# Substitutions in an antibody Fv against a DUF5615 protein

The target was a DUF5615 domain-containing protein from Phycisphaerae.

Target sequence: MKVLLDENLPHDLRRLIVGRDCFTVAYMKWNGLTNGKLLATAADAGFDVMLTLDAGIEFQHDVRQLPLSVMIVRARTSDMDDLAPLVPAILQHLAKLEPRSVVKVS

Starting Fv, with VH and VL each numbered sequentially: VH: QVQLQQPGAELVKPGASVKLSCKASGYTSIYAFWHWVKQRPGHGLEWIGEIFAALGVVNYNEKIQKKATLTADKSSSTAFMQLSSLTSEDSAVYYCARTDSKSNDIVWGAGTTVTVSS VL: DILLTQSPAILSVSPGERVSFSCRASQSVLKYLHWYQQRTNGSPRLLIKYATTLVSGIPSRFSGSGSGTDFTLSINSVESEDIANYYCQQTVMNHFTFGSGTKLEIK

Structure prediction before any mutation:
Amino acid sequence: MKVLLDENLPHDLRRLIVGRDCFTVAYMKWNGLTNGKLLATAADAGFDVMLTLDAGIEFQHDVRQLPLSVMIVRARTSDMDDLAPLVPAILQHLAKLEPRSVVKVS
Amino acid sequence: QVQLQQPGAELVKPGASVKLSCKASGYTSIYAFWHWVKQRPGHGLEWIGEIFAALGVVNYNEKIQKKATLTADKSSSTAFMQLSSLTSEDSAVYYCARTDSKSNDIVWGAGTTVTVSS
Amino acid sequence: DILLTQSPAILSVSPGERVSFSCRASQSVLKYLHWYQQRTNGSPRLLIKYATTLVSGIPSRFSGSGSGTDFTLSINSVESEDIANYYCQQTVMNHFTFGSGTKLEIK
């Protein structure tokens, strides 16, 4: 499974996504792409899911036409103190991930 | 600000194991990585690995022979590194480091000098 | 893996001179490049994080520049307390690597 971390997630979060190939938008050099372009580019590169704090992505795209799955992480902030407690739930949902779906983790 | 305490020195025999400690004091969060770094005399710095104590996640440098096992005790704010099957190549200073919760800057311990000698 | 090449191995300068340290990465590390100072018998001390950001408590005579593969640490007026080894570090990859270091000497 290949996991992409959106720009609004800290780079160090990738080190907690164990058992998956996890990359950041910055590492892929995809900074500044619009959400639609980013999702299409990530799907073409073989990513299965993008993790993001941006809940608005659900309303910007027709979910029936998503090129890959999106996991919306419902953290108070992008700080590791708020994200790290959600990692077990993130990993649990990644294990059950449906193709081209939207998953919300809180 | 966080401060890291390490024992100054350890003398061990070849083939033995040693367990190094790193105790954090001051204002700390359990949601941080602890890092371990090796420095042989006259050499640069070599990253050994890291542990995220809150979740028990450990990552090791895959480019070096595995000698280390990383653990942590959240209740005492202490990280540990056990070095096994020691040889003279393992004689070095071993530093721990971690993020300070307030500044988000990395803070280093003073290092433990391990001497492997018959 | 990413090799960090620091050159030269030794810099010798007079007090008050400007000095620059070079770090070159074998492939892009973006801005995930950090600079450390290590005095004799001391532990490493973070000076610059993310290529350009001065760490709180570090004198303003220190600065960092660059991105991608070519990075520079500068001291605009060297002081005797600046005698040390200087290392760059990358944190873009799964395992972190340090450069070989540059020793600063004062003539």
């Amino acid at each position: 499974m290949k996991v992409l971390l959106d720009e609004n997630l800290p780079h160090d979060l990738r080190r907690l996504i164990v058992g998956r190939d996890c990359f950041t938008v910055a590492y892929m050099k995809w900074n500044g792409l619009t959400n639609g372009k980013l999702l299409a580019t990530a799907a073409d590169a073989g990513f299965d899911v993008m993790l993001t704090l941006d809940a608005g992505i659900e309303f910007q795209h027709d979910v029936r036409q998503l090129p890959l799955s999106v996991m919306i992480v419902r953290a108070r902030t992008s700080d590791m103190d708020d994200l790290a407690p959600l990692v077990p739930a993130i990993l649990q949902h990644l294990a059950k991930l449906e193709p081209r779906s939207v998953v919300k983790v809180s | 600000q966080v401060q890291l305490q390490q024992p100054g020195a350890e003398l061990v025999k070849p083939g033995a194991s040693v367990k190094l400690s790193c105790k954090a004091s001051g204002y700390t969060s359990i949601y941080a990585f602890w890092h371990w770094v090796k420095q042989r005399p006259g050499h640069g710095l070599e990253w050994i690995g890291e542990i995220f104590a809150a979740l028990g996640v450990v990552n090791y440098n895959e480019k070096i022979q595995k000698k280390a096992t990383l653990t942590a005790d959240k209740s005492s704010s202490t990280a540990f590194m056990q070095l096994s099957s020691l040889t003279s190549e393992d004689s070095a200073v071993y530093y721990c480091a971690r993020t300070d919760s307030k500044s988000n800057d990395i803070v280093w311990g003073a290092g433990t000098t391990v001497t492997v000698s018959s | 893996d990413i090799l960090l090449t620091q050159s030269p191995a030794i810099l010798s300068v007079s007090p008050g001179e400007r000095v620059s340290f070079s770090c070159r990465a074998s492939q892009s590390v973006l801005k995930y490049l950090h600079w450390y100072q290590q005095r004799t018998n001391g532990s490493p001390r973070l000076l610059i994080k993310y290529a350009t950001t001065l760490v709180s408590g570090i004198p303003s005579r220190f600065s960092g520049s660059g991105s991608g593969t070519d990075f520079t640490l500068s001291i605009n007026s060297v002081e005797s307390e600046d005698i040390a080894n200087y290392y760059c570090q990358q944190t873009v990859m799964n395992h972190f690597t340090f450069g070989s270091g540059t020793k600063l000497e004062i003539k």

All structures and binding outcomes here were computed, and none was measured.

## Step 1: VH S29N

VH S29, in CDR-H1, hydrogen-bonded to target D81. S29N was expected to leave affinity intact, and the starting design remained the template. Asparagine kept the bond, suggesting that either small polar side chain could serve.

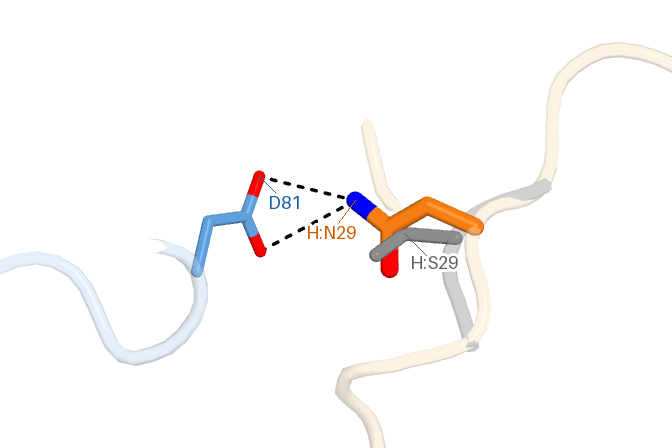
VH S29N near target D81, with the old side chain gray, the new one orange and target residues blue. Here and below, any dashes link polar atoms that lie close in one sampled model; some don't hold up in repeat predictions, and the text doesn't count them.

## Step 2: VH F52V, L55F, N59V and VL M93F

In CDR-H2, VH F52 lay against target L16, M80 and A84, L55 against L16, A84, V87 and P88, and N59 bonded to the R15 backbone. VL M93 contacted target Y27 and bonded through its backbone to R14.

Together, the substitutions were a large predicted setback and were dropped. The variant could not be placed reliably on the target. Reshaping the hydrophobic contacts while removing a polar side chain may have been too disruptive.

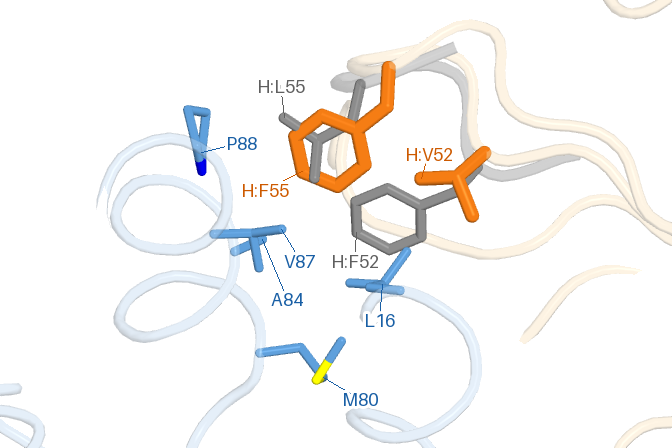
VH L55F and F52V, laid onto the earlier pose, with target L16, M80, A84, V87 and P88.

## Step 3: VH S29N, T99F, S101T and VL N94T

VH S29 bonded to target D81, while T99 and S101 in CDR-H3 had no stable contact. VL N94 grazed target R14 and R15.

The computed binding call was a gain, and this variant became the template. VH T101 now rested on target M80 and F99 brushed D12, while N29 lost its bond and VL T94 remained marginal. Elsewhere, VH K102 formed a salt bridge with D81 and VL Q27 bonded to target Y27, although VH Y31 left P85 and VH L55 left L16. The new CDR-H3 contacts plausibly helped, but no substitution could be credited individually.

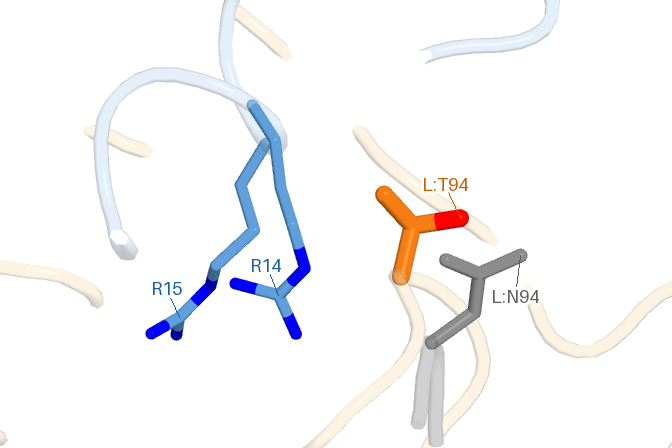
VL N94T beside target R14 and R15.

## Step 4: VH F33L and VL L30F, T94W

VH F33 sat against target R15 and L16, VL L30 against A26 and Y27, and VL T94 at the fringe of R14 and R15.

These substitutions sharply loosened the predicted grip and were discarded. No trustworthy pose emerged, so contacts could not distinguish the loss of the VH ring from possible crowding in VL.

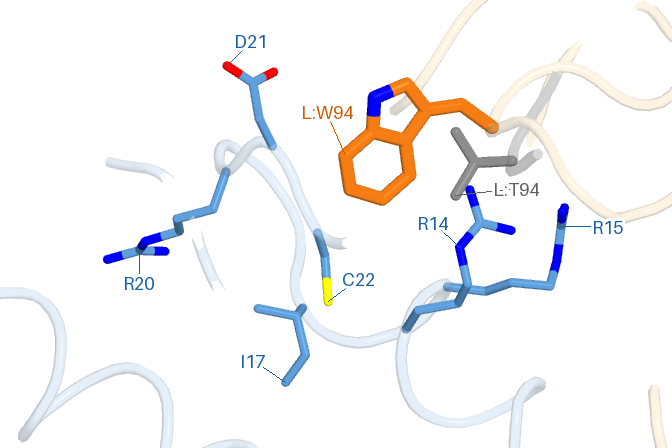
VL T94W with target R14, R15, I17, R20, D21 and C22.

## Step 5: VL F96D

VL F96, in CDR-L3, leaned on target R15. F96D made the binder superior to the template in predicted binding and was carried forward.

Aspartate formed a salt bridge with R15, which had already paired with VH E50 in the starting design. Because this substitution came alone, the gain was its own. The arginine's positive charge was probably better served by another carboxylate than by a ring here.

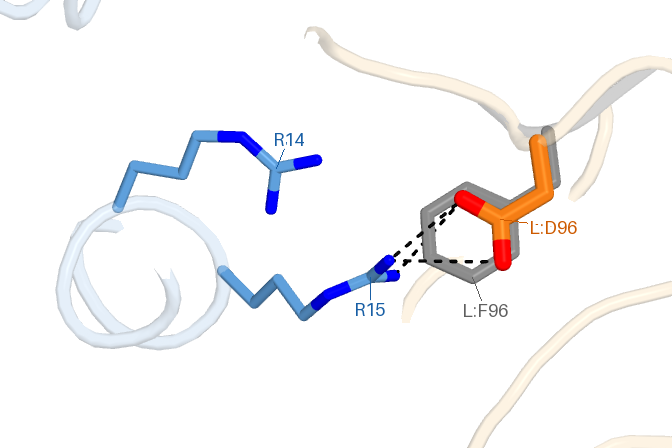
VL F96D with target R14 and R15.

## Step 6: VH Y31N, F99Y and VL V92D

VH Y31 covered target D81 and A84, and F99 brushed D12. VL V92 rested on target Y27, its backbone bonding to H11 and R14.

In this variant, the modelled interaction was weakened, so the template stood. VH N31 bonded to D81, VH Y99 to D12 and VL D92 to H11, but the packing against A84 and Y27 from positions 31 and 92 disappeared. Hydrogen bonds must repay the cost of displacing water, and these apparently did not compensate for the lost packing.

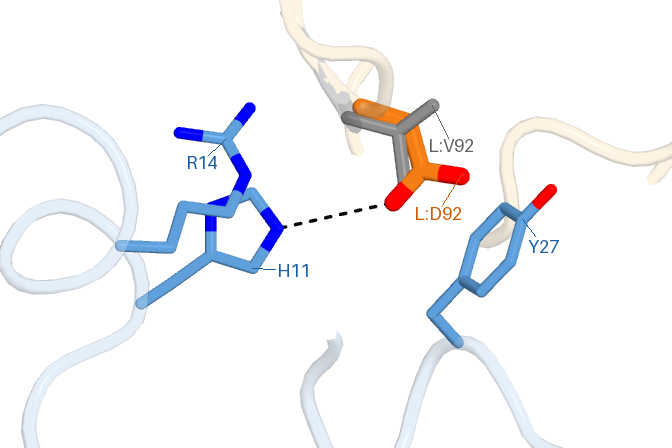
VL V92D with target H11, R14 and Y27.

## Step 7: VH F33I

VH F33, in CDR-H1, contacted target R15 and L16. F33I was expected to lower affinity greatly and was rejected.

Isoleucine only skimmed R15 and no longer reached L16. Hydrophobicity alone was evidently insufficient: a broad, flat ring could probably lie along the arginine and reach the leucine as well. That reading also fitted step 4, which included leucine here.

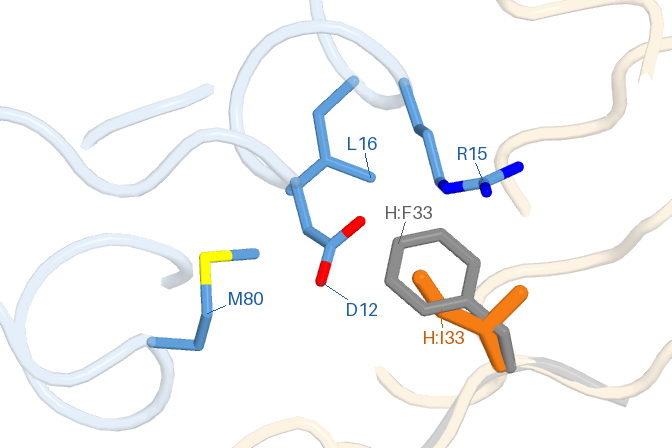
VH F33I with target D12, R15, L16 and M80.

## Step 8: VL Q27F, L30V, V92Y

VL Q27 hydrogen-bonded to target Y27, and VL L30 touched A26. VL V92 lay on Y27, with backbone bonds to H11 and R14.

The combination was a predicted setback and was not kept. VL F27 lost the hydrogen bond, while V30 retained A26. VL Y92 kept the contacts of valine, added packing against H11 and bonded to target T24 and the Y27 backbone. VL T91 and T94 also gained backbone bonds to R15. This richer interface did not readily explain the loss.

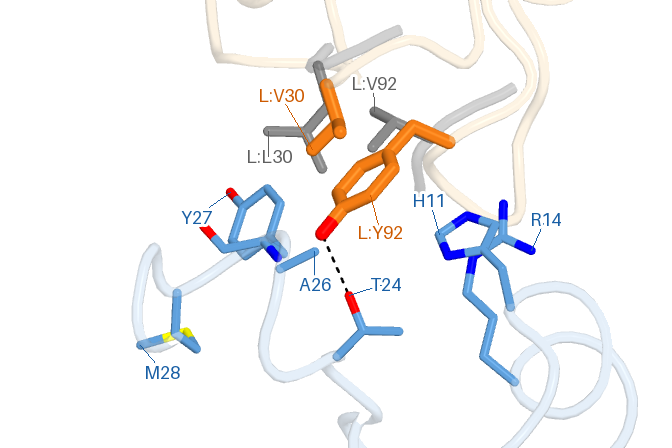
VL V92Y and L30V with target H11, R14, T24, A26, Y27 and M28.

## Step 9: VH F33W, L55Y, F99H and VL S28N

VH F33 contacted target R15 and L16, L55 contacted A84, V87 and P88, and F99 grazed D12. VL S28 grazed target Y27.

The computed call was essentially no change, and the template was retained. VH W33 spanned D12, R15, L16 and M80, consistent with an aromatic preference there. VH Y55 kept V87 and P88 and bonded to the A84 backbone, H99 stayed marginal, and VL N28 reached target K29. VH V57 gained V18, Y31 traded D81 for P85, and F52 lost M80. Gains and losses may have cancelled.

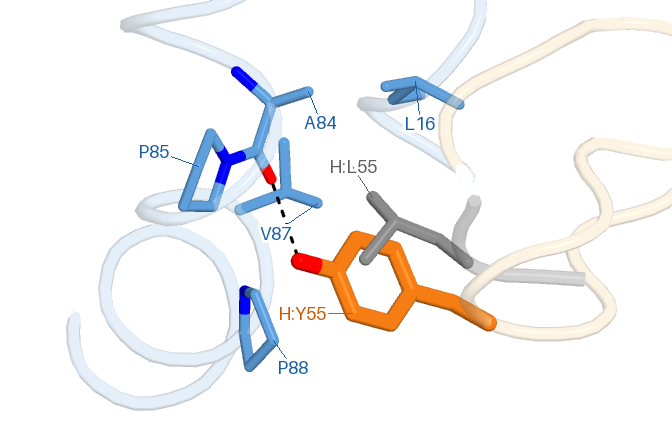
VH L55Y with target L16, A84, P85, V87 and P88.

## Step 10: VL S28T

VL S28, in CDR-L1, had only a glancing contact with target Y27. S28T kept the predicted grip about as it was and was not adopted. Threonine settled against target K29, but this small contact with a flexible loop lysine seemingly added little.

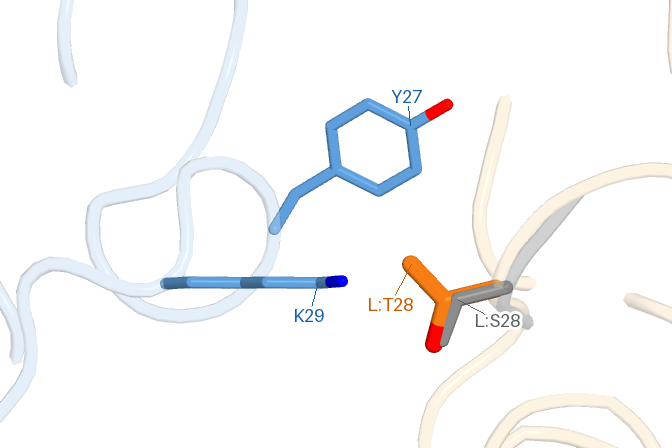
VL S28T with target Y27 and K29.

## Step 11: VH E50P, T101I and VL M93Y

VH E50 lay against target R15 and formed a salt bridge with it, and T101 touched M80. VL M93 lay on target F23 and Y27.

The substitutions made the binder far inferior to the template in predicted binding and were dropped. VH P50 had no lasting contact, and I101 kept M80 while F52 lost it. VL Y93 kept Y27 and made a backbone bond to R14, but lost F23. The missing salt bridge was a likely cause, and proline, lacking a backbone NH, may also have distorted the binder.

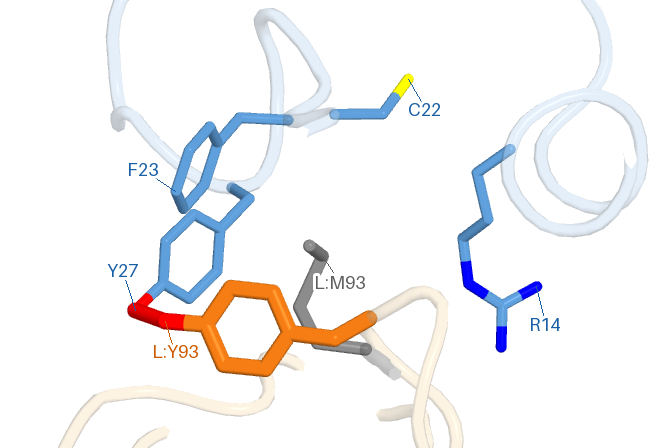
VL M93Y with target R14, C22, F23 and Y27.

## Step 12: VH F52Y, V57G and VL S28R

VH F52 contacted target L16, M80 and A84, and V57 also touched L16. VL S28 skimmed target Y27.

In this variant, the predicted interaction was weakened, and the template stayed. VH Y52 lost M80, and G57 lost contact altogether. VL R28 bonded to the target Y27 backbone and lay against K29, bringing positive charges together. Reduced hydrophobic cover, charge repulsion or both could have been responsible.

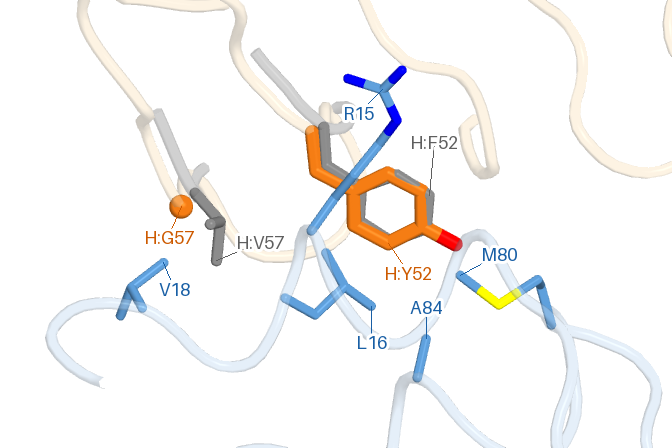
VH F52Y and V57G with target R15, L16, V18, M80 and A84.

## Step 13: VH Y31F, V58P and VL L30I, Y32Q

VH Y31 rested on target D81 and A84, and V58 grazed V18. VL L30 touched target A26, and Y32 touched H11.

The set was expected to lower affinity greatly and was discarded. VH F31 and VL Q32 kept their partners, and VL I30 added target Y27. However, VH P58 made no stable contact, and nearby L55 lost A84 and V57 lost L16. Proline may have shifted CDR-H2, although its effect was not isolated.

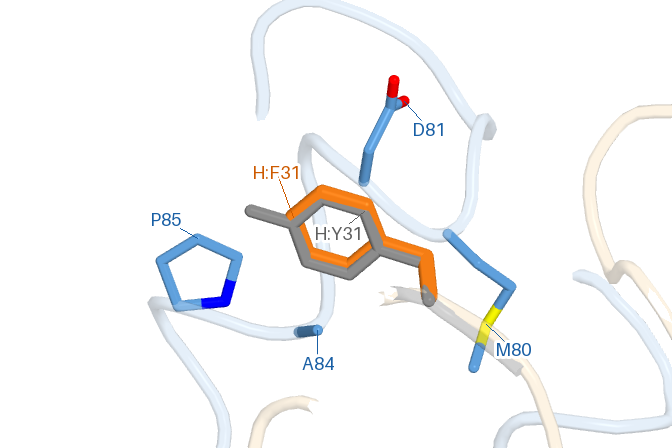
VH Y31F with target M80, D81, A84 and P85.

## Step 14: VL D96W

VL D96 formed a salt bridge with target R15. D96W was a predicted setback, so aspartate stayed.

Tryptophan made only faint contact with R15, and a new backbone bond from VL T94 to that arginine did not make up the difference. Aspartate had now outperformed both phenylalanine and tryptophan, pointing to charge as the useful property here.

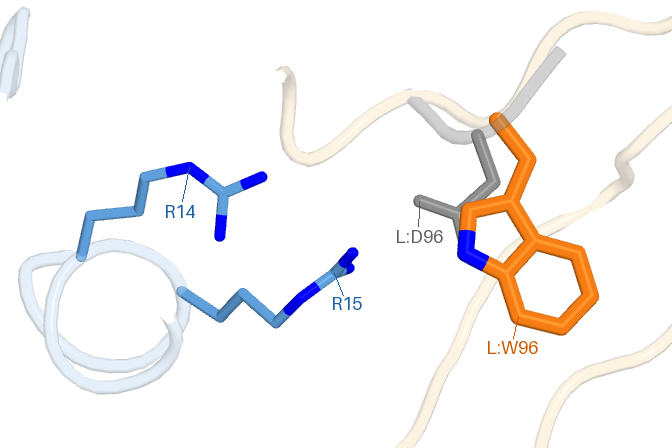
VL D96W with target R14 and R15.

## Step 15: VH V57I and VL S28Y, H95P

VH V57 touched target L16, VL S28 grazed Y27, and VL H95 had no stable contact.

The computed binding call was a gain, and this variant became the template. VH I57 kept L16, VL Y28 lay against target K29, and VL P95 remained off the target. Isoleucine may have covered L16 better, tyrosine offered the lysine a broader surface than threonine had, and proline may have stiffened CDR-L3. Their contributions could not be separated.

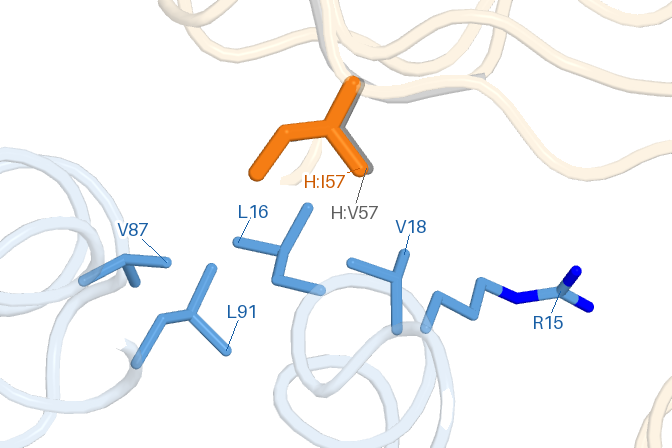
VH V57I with target R15, L16, V18, V87 and L91.

## The resulting design

The step 15 variant was the best overall, predicted to bind far better than the start, with a confidently modelled interface. It carried VH S29N, V57I, T99F and S101T, and VL S28Y, N94T, H95P and F96D.

Its sequence: VH: QVQLQQPGAELVKPGASVKLSCKASGYTNIYAFWHWVKQRPGHGLEWIGEIFAALGIVNYNEKIQKKATLTADKSSSTAFMQLSSLTSEDSAVYYCARFDTKSNDIVWGAGTTVTVSS VL: DILLTQSPAILSVSPGERVSFSCRASQYVLKYLHWYQQRTNGSPRLLIKYATTLVSGIPSRFSGSGSGTDFTLSINSVESEDIANYYCQQTVMTPDTFGSGTKLEIK

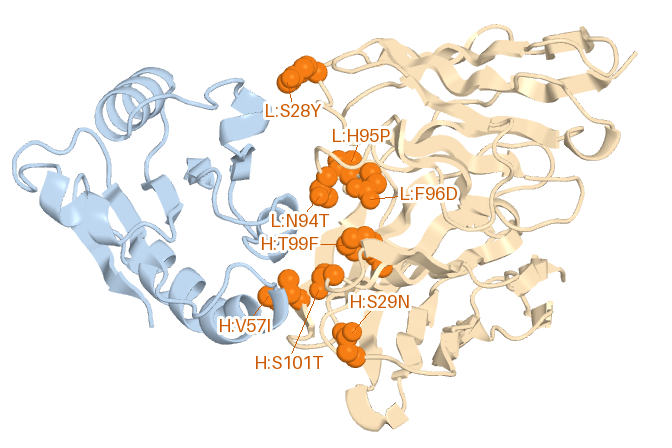
The complete complex, with the target pale blue, the binder pale orange and side chains that differ from the start as orange spheres.

## What the target wanted from a binder

The predictions favored surrounding target R15 with acids at VH 50 and VL 96 and an aromatic ring at VH 33, with VH N59 bonding to its backbone. Single substitutions directly supported the choices at VH 33 and VL 96.

The helical patch of target L16, M80, A84, V87 and P88 suited hydrophobic cover from VH F52, L55 and I57, flanked by Y31 and T101, while VH K102 paired with target D81. On the other side, the CDR-L3 backbone bonded to target H11 and R14, VL V92 and M93 covered Y27, and VL Y28, L30 and Y32 met K29, A26 and H11, respectively.

The predictions disfavored replacing the VH 33 ring with an aliphatic side chain or the VL 96 acid with a ring. Less certainly, since these changes came in groups, they argued against proline at VH 50 or 58, shrinking VH 52 or 57, placing positive charge beside target K29, and trading packing for hydrogen bonds.